# Fitting a nanobody to a tail fiber assembly protein

How can a binder cover greasy side chains without stranding the polar groups beside them? That is the problem posed by this site on a Pseudoalteromonas tail fiber assembly protein, where helices and loops mix aromatic, aliphatic and polar residues. All structures and binding outcomes here come from computation, not measurement.

Target: MIVSLIHNGIQYTNFSAEALLAEGVPESVIDEAQHSQDWEEVRSKRNQLLTQCDWTQMADVGMSEVQKQDWLDYRQALRDIPTQASNPQEINWPAIPSGE

Starting nanobody: QVQLQESGGGLVQAGGSLRLSCAASGTISSNYFEGWYRQAPGKEREFVATILGGGTEYYADSVKGRFTISRDNAKNTVYLQMNSLKPEDTAVYYCAVFDLTISFDNYWGQGTQVTVSS

Here is the predicted structure of the unmutated complex.
């Protein structure tokens, strides 16, 4: 487990939790940094998924009203990801519309 | 790791046809979609067509009725059949695979030039 954080004005980049403890960084500071980093990774993945389907939101792409709504629902589920769970490892990622 | 290789581009007269191919090597997850994008000189890359794993196809309005996307699963290859080509279709065409699984990797080919002369 690798984390980056600032503690007492010192930047630690890509340190293990064990190495940070050895440097005198409190465990509570390390845990909070890991929690924040995990959520940033979730938001980054969510943002990438939104970008991958931005083409569905363009006015000049042919879709039925059902297809449009399905993609809107998917994108809304993605936007709601940060409120889905308190633990980022417990996120349930929505599936893209498959249609039928 | 996926590598994409486009082929089938070239020079064609207006009204002509070309078929682009995008052969994928490596392992693609079961949760992905594949597409074609194009970029003309001085313009931003624009969406052309996509095909979902379940076979649903989407097209930009500017190519609908003229272009057809398809996939040959046995060959791990996606095609773009381009008919009734116009000079405004002139661009570099890129194949893309968007892997929606754990790694969320985006894969792009190097592009193939399509030039439509009047």
């Amino acid at each position: 487990m690798i984390v980056s954080l600032i503690h007492n004005g010192i930047q630690y980049t890509n340190f293990s939790a064990e190495a940070l403890l050895a440097e005198g960084v409190p465990e509570s500071v390390i845990d909070e940094a890991q929690h924040s980093q995990d959520w940033e990774e979730v938001r980054s993945k969510r943002n990438q998924l939104l970008t991958q389907c931005d083409w569905t939101q363009m006015a000049d792409v042919g879709m039925s009203e059902v297809q449009k709504q399905d993609w809107l629902d998917y994108r809304q589920a993605l936007r709601d990801i940060p409120t889905q769970a308190s633990n980022p490892q417990e996120i349930n990622w929505p599936a893209i519309p498959s249609g039928e | 790791q996926v590598q994409l290789q486009e082929s089938g581009g070239g020079l064609v007269q207006a009204g002509g046809s070309l078929r682009l191919s995008c052969a994928a090597s490596g392992t693609i997850s079961s949760n992905y979609f594949e597409g074609w994008y194009r970029q003309a000189p001085g313009k931003e890359r624009e969406f052309v067509a996509t095909i979902l794993g379940g076979g649903t196809e989407y097209y930009a309005d500017s190519v609908k009725g003229r272009f057809t996307i398809s996939r040959d699963n046995a060959k791990n290859t996606v095609y773009l059949q381009m008919n009734s080509l116009k000079p405004e279709d002139t661009a570099v065409y890129y194949c893309a695979v968007f892997d929606l699984t754990i790694s969320f990797d985006n894969y792009w080919g190097q592009g193939t030039q399509v030039t439509v002369s009047s």

Residues are numbered sequentially along each chain, not by an antibody scheme. Each trial makes one or two swaps in the template, the best binder so far.

## The CDR1 and CDR2 aromatics

Problem: For predicted binding, is F33Y in CDR1 an upgrade or a downgrade?

Solution: An upgrade. The starting nanobody has no reliable pose, whereas Y33 hydrogen-bonds to the backbone of target Q52 and rests against target I96. Tyrosine adds only a hydroxyl, which probably fixes the ring in place. This variant becomes the template.

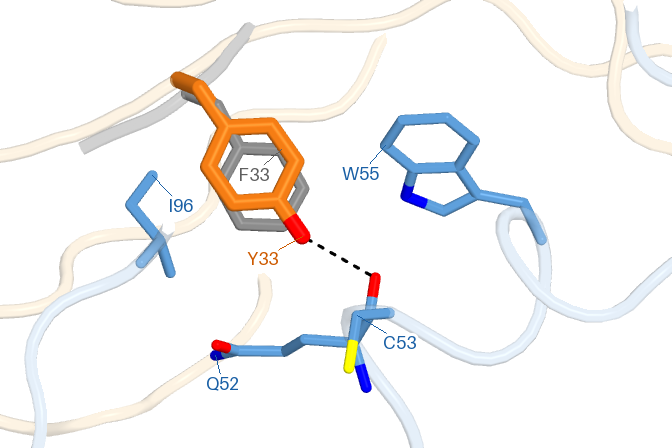
F33Y near target Q52, W55 and I96, with the old side chain gray, the new one orange and target residues blue. The close-ups each come from a single predicted structure, whose polar contacts are dashed; the description keeps to bonds found in a majority of the models.

Problem: Going by the predictions, should T56A with Y58R in CDR2 be avoided?

Solution: Yes, predicted binding drops sharply, and no credible pose remains. Binder T56 hydrogen-bonds to the backbone of target G99, while Y58 lies against target W55, M63 and Q67 and hydrogen-bonds to W71. Losing a hydroxyl or putting a charge among these largely nonpolar neighbours could each be responsible.

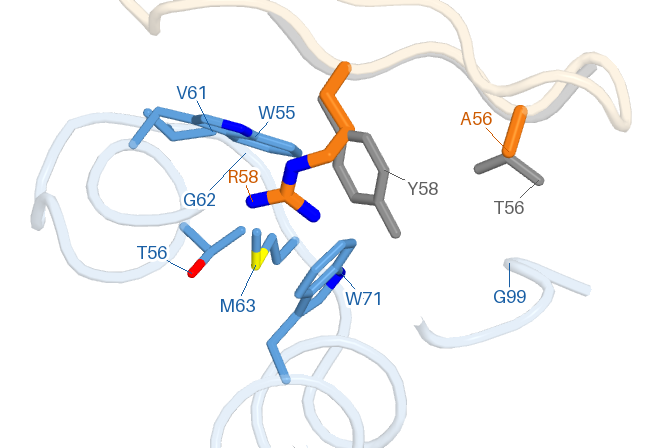
T56A and Y58R, overlaid on the template's pose, near target W55, M63, W71 and G99.

## CDR3 and the target helix

Problem: How do I102T and F104A in CDR3 affect the computed favourability of binding?

Solution: It goes up. Binder I102 has no consistent contact, and T102 only grazes target K45. F104 leans on K45, while A104 also reaches target L49 and hydrogen-bonds through its backbone to target Q52. Less bulk may let the loop settle closer, though neither swap is tested alone. Both enter the template, despite the loss of binder T56's bond to target G99.

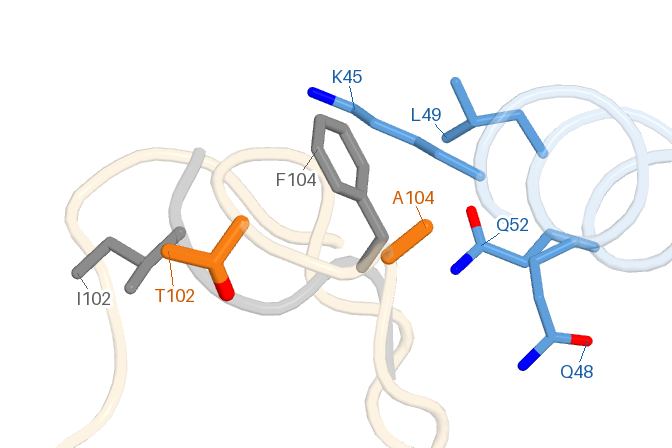
I102T and F104A near target K45, Q48, L49 and Q52.

Problem: Does modelled binding survive D99Q and A104G intact?

Solution: No, it weakens greatly, leaving no dependable pose. Binder D99 and A104 both hydrogen-bond to target Q52 through their backbones. The new residues could do so in principle, so the cause may be an altered loop shape or the loss of alanine's methyl beside target K45 and L49.

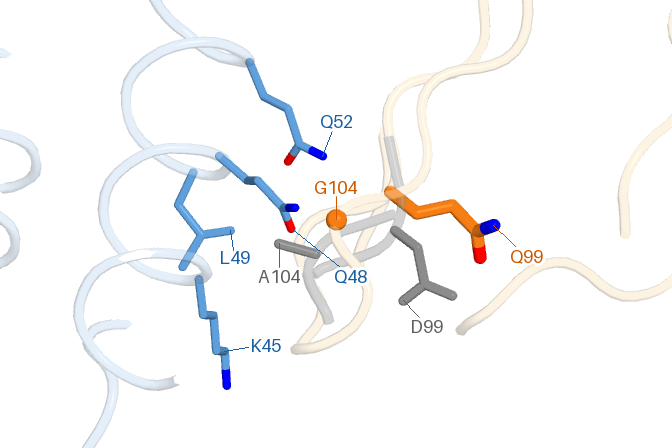
D99Q and A104G near target K45, L49 and Q52.

## Around the target's tryptophans and Q52

Problem: In the model, do Y58M and N106Q tighten or loosen the complex?

Solution: They loosen it severely, and the pose becomes uncertain. Methionine lacks the ring that binder Y58 sets against target W55, M63, Q67 and W71, and the hydroxyl that can bond to W71. In CDR3, glutamine keeps N106's amide but may overshoot its partner, target Q52.

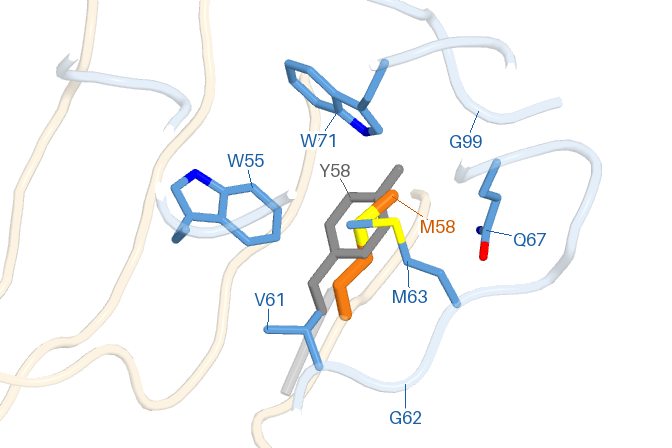
Y58M near target W55, M63, Q67 and W71.

Problem: Is the Y33L and Y58P variant a predicted upgrade or downgrade?

Solution: A large downgrade, with no convincing pose. The binder loses both tyrosines that hydrogen-bond to target Q52 and W71. Neither new side chain can make such a bond, and proline may also distort its strand.

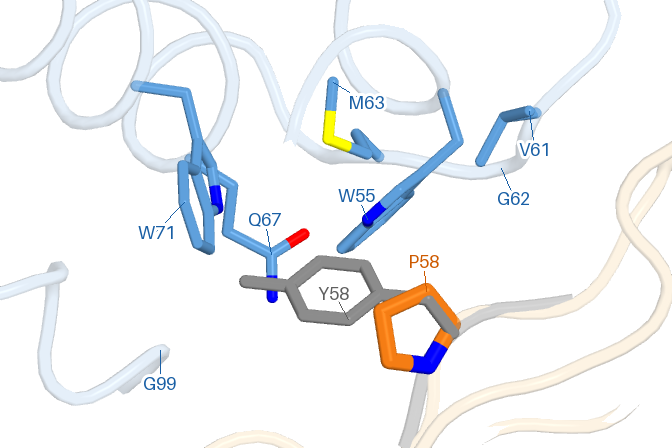
Y58P, overlaid on the template's pose, near target W55, M63 and W71.

Problem: Does the model advise against F98V with T102D in CDR3?

Solution: Yes, predicted binding falls steeply, and no placement is trustworthy. Binder F98 lies against target Q52, which valine may be too short to reach. T102 only brushes target K45; aspartate might seem a good partner for that lysine, but it does not rescue the pair.

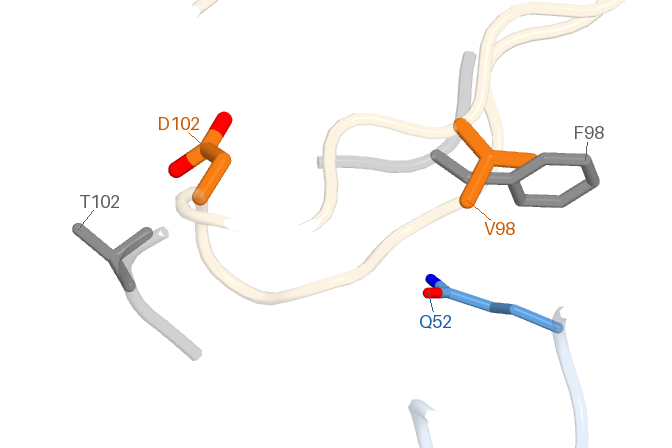
F98V and T102D, shown with target Q52.

Problem: What do Y33M and L52P do to the predicted favourability of binding?

Solution: It goes far down, and the pose is unresolved. Methionine cannot reproduce binder Y33's hydrogen bond to target Q52. In CDR2, proline replaces the leucine touching target W71 and may bend the backbone too. Either could explain the loss.

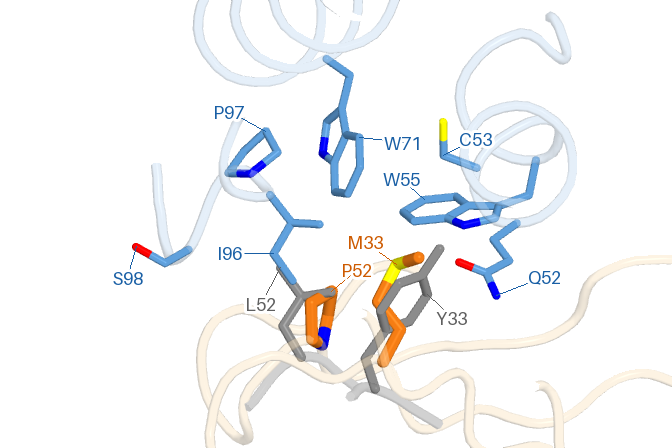
Y33M and L52P near target Q52, W55, W71 and I96.

Problem: Is binding expected to survive T50L and N106S intact?

Solution: No, it weakens drastically, without a settled pose. Binder T50 in CDR2 sits against target W55, where leucine's different branching may fit poorly. Serine may be too short to keep N106's hydrogen bond to target Q52.

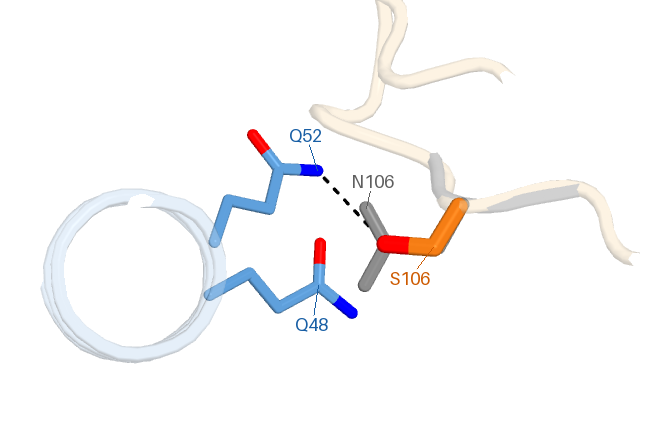
N106S near target Q48 and Q52.

Problem: Do Y33W and Y59T tighten or loosen the modelled complex?

Solution: They loosen it greatly, and no reliable pose emerges. Tryptophan is bulkier than binder Y33 and lacks its hydroxyl, so it may not suit the spot by target Q52 and I96. Binder Y59 in CDR2 pairs backbone to backbone with target G62, so any harm from threonine is probably indirect.

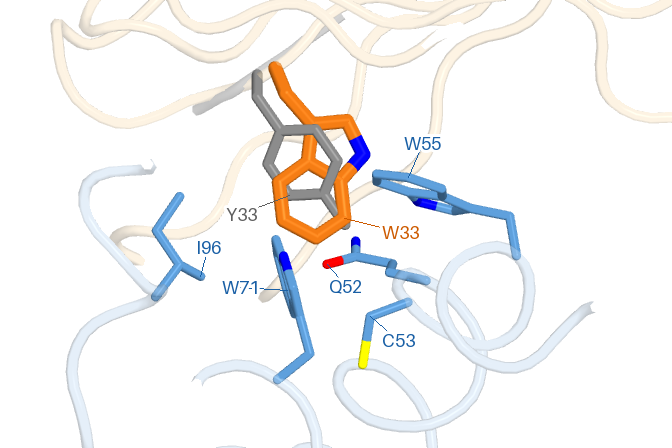
Y33W near target Q52, W55 and I96.

## CDR2, CDR3 and the target's loops

Problem: For computed binding, are G54S and S103H an upgrade or a downgrade?

Solution: An upgrade. In CDR2, G54 has no lasting contact, while S54 nestles against target S98 and hydrogen-bonds to its backbone. In CDR3, S103 skims target Q48, and H103 skims both Q48 and K45. The new bond is a plausible cause, but the swaps are not separated. Both join the template.

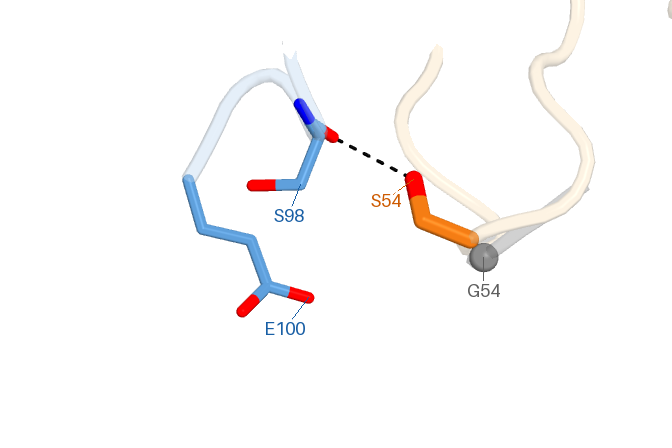
G54S near target S98 and E100.

Problem: Do the predictions say to avoid L52D?

Solution: Yes, predicted binding plunges, and the pose is no longer credible. This lone swap replaces the binder leucine on target W71 with a carboxylate. Shielding that charge from water beside an aromatic ring is probably costly, and the greasy contact goes too.

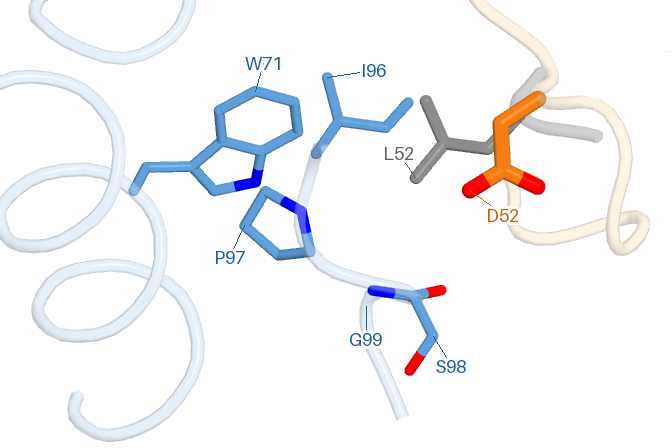
L52D, overlaid on the template's pose, near target W71, I96 and S98.

Problem: How is the modelled favourability of binding affected by Y59F and D99V?

Solution: It goes down a long way. Binder F59 and V99 keep the backbone bonds to target G62 and Q52, respectively. Elsewhere, binder S54 stops packing against target S98, and Y58 against target W71. A subtle shift is possible, but the contacts do not explain so large a drop.

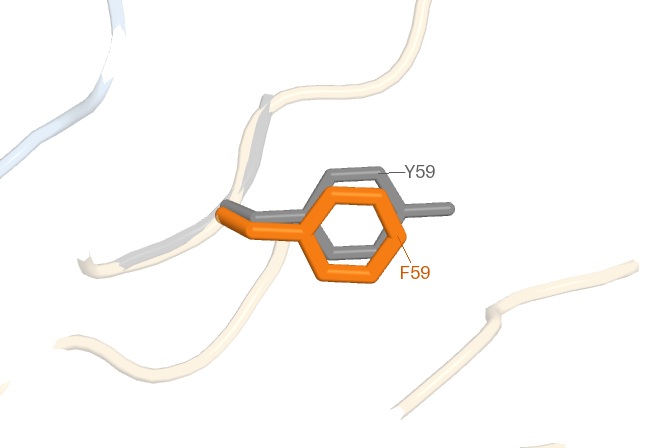
Y59F, with no target residue close enough to be drawn.

Problem: Does predicted binding come through Y59L and F98S intact?

Solution: No, it weakens. Binder L59 keeps the backbone bond to target G62, and binder S98 still touches target Q52. Y33 gains packing and a hydrogen bond with target W55, but N106 loses its bond to Q52. Removing the ring at binder position 98 may unsettle that network.

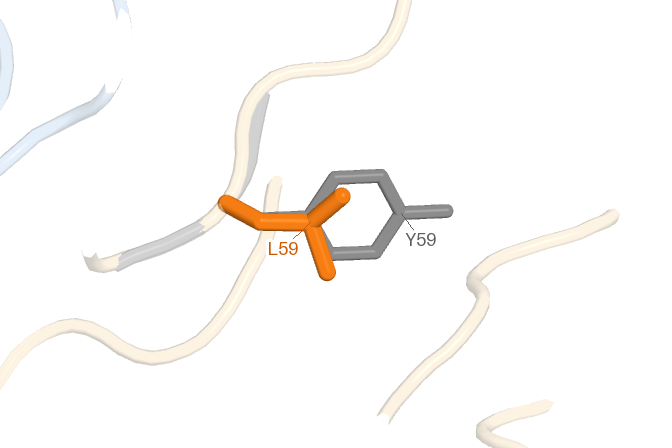
Y59L, with no target residue near enough to show.

Problem: In the model, do S54P and L100M tighten or loosen the complex?

Solution: They loosen it. Binder P54 gives up serine's hydrogen bond and packing with target S98. In CDR3, M100 keeps leucine's contact with target I96 and adds L49, while binder L52 gains target I96 and A104 gains target Q48. The extra packing apparently fails to make up for what proline costs.

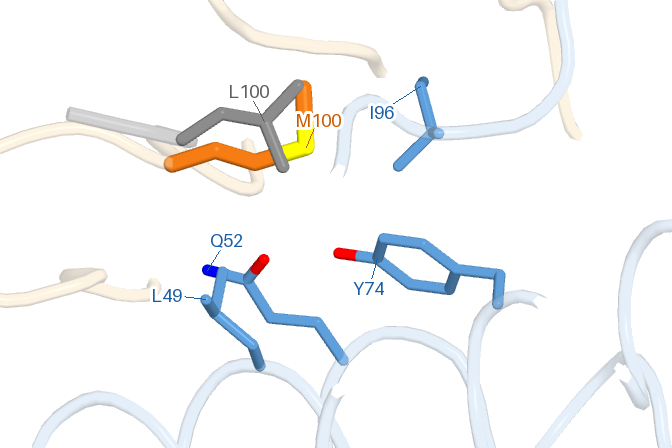
L100M near target L49, Y74 and I96.

## CDR2 against the tryptophans

Problem: Are L52Y and T101Q a predicted upgrade or downgrade?

Solution: A steep downgrade, with no clear pose. Tyrosine may be too large for binder L52's place beside target W71. T101 in CDR3 makes only glancing contact with target K45, though its swap cannot be cleared of blame.

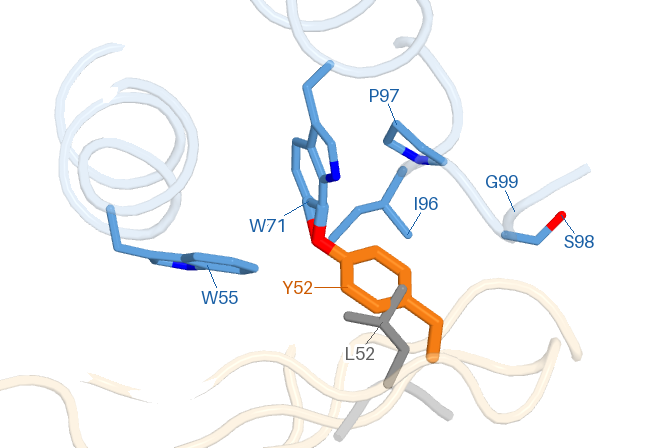
L52Y near target W55, W71 and I96.

Problem: Should T50I be avoided, according to the model?

Solution: Not necessarily; it is about neutral for predicted binding. Binder I50 touches target W55 as threonine does, and Y33 gains contact with W55. Both isoleucine and threonine branch at the beta carbon, unlike leucine, so shape may matter more here than the hydroxyl. The template stays unchanged.

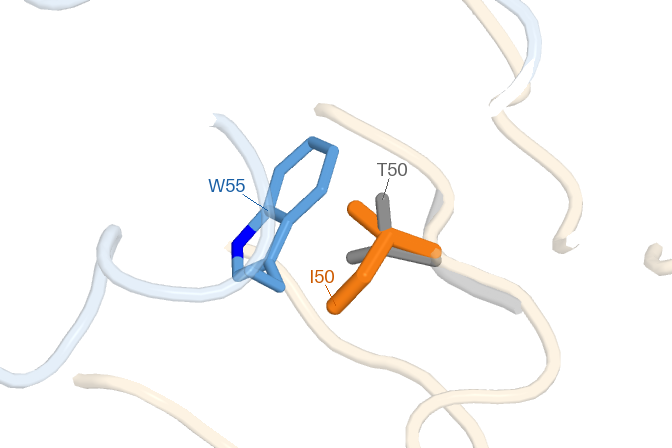
T50I beside target W55.

## What this target wants

The best design carries F33Y, G54S, I102T, S103H and F104A. It is predicted to bind far better than the start, with moderate confidence in the interface.

Final nanobody: QVQLQESGGGLVQAGGSLRLSCAASGTISSNYYEGWYRQAPGKEREFVATILGSGTEYYADSVKGRFTISRDNAKNTVYLQMNSLKPEDTAVYYCAVFDLTTHADNYWGQGTQVTVSS

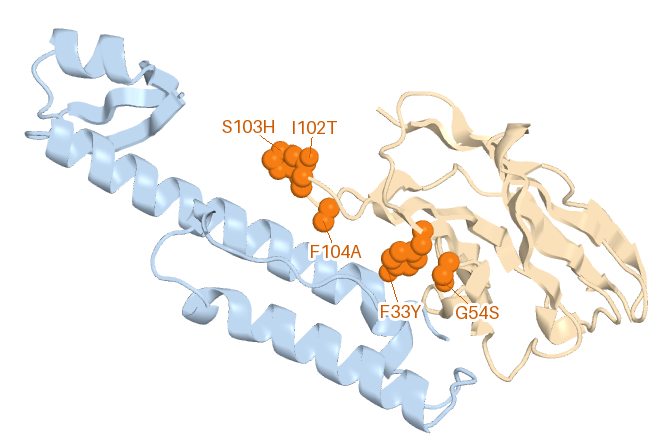
The final complex, with the target pale blue, the binder pale orange and side chains changed from the start as orange spheres.

The predictions favor tyrosine at binder position 33, bonding to the backbone of target Q52. They also favor covering target W55 and W71 with binder Y58, L52, framework F47 and a beta-branched residue at 50.

Target Q52 is a hub, met by binder F98, the N106 amide and the backbones of D99 and A104. Nearby, binder L100 and the small A104 supply nonpolar contact with target I96 and L49. Along the target's loops, small polar S54 and T56 on the binder bond to the backbone of target S98, while binder Y59 and framework D61 bond to the backbone around target D60 and G62.

The clearest thing to avoid is aspartate at binder position 52. Replacing Y33, Y58, Y59, F98, D99 or N106, or putting proline in CDR2, also fares poorly in the predictions, although those swaps all come in pairs and their individual costs remain uncertain.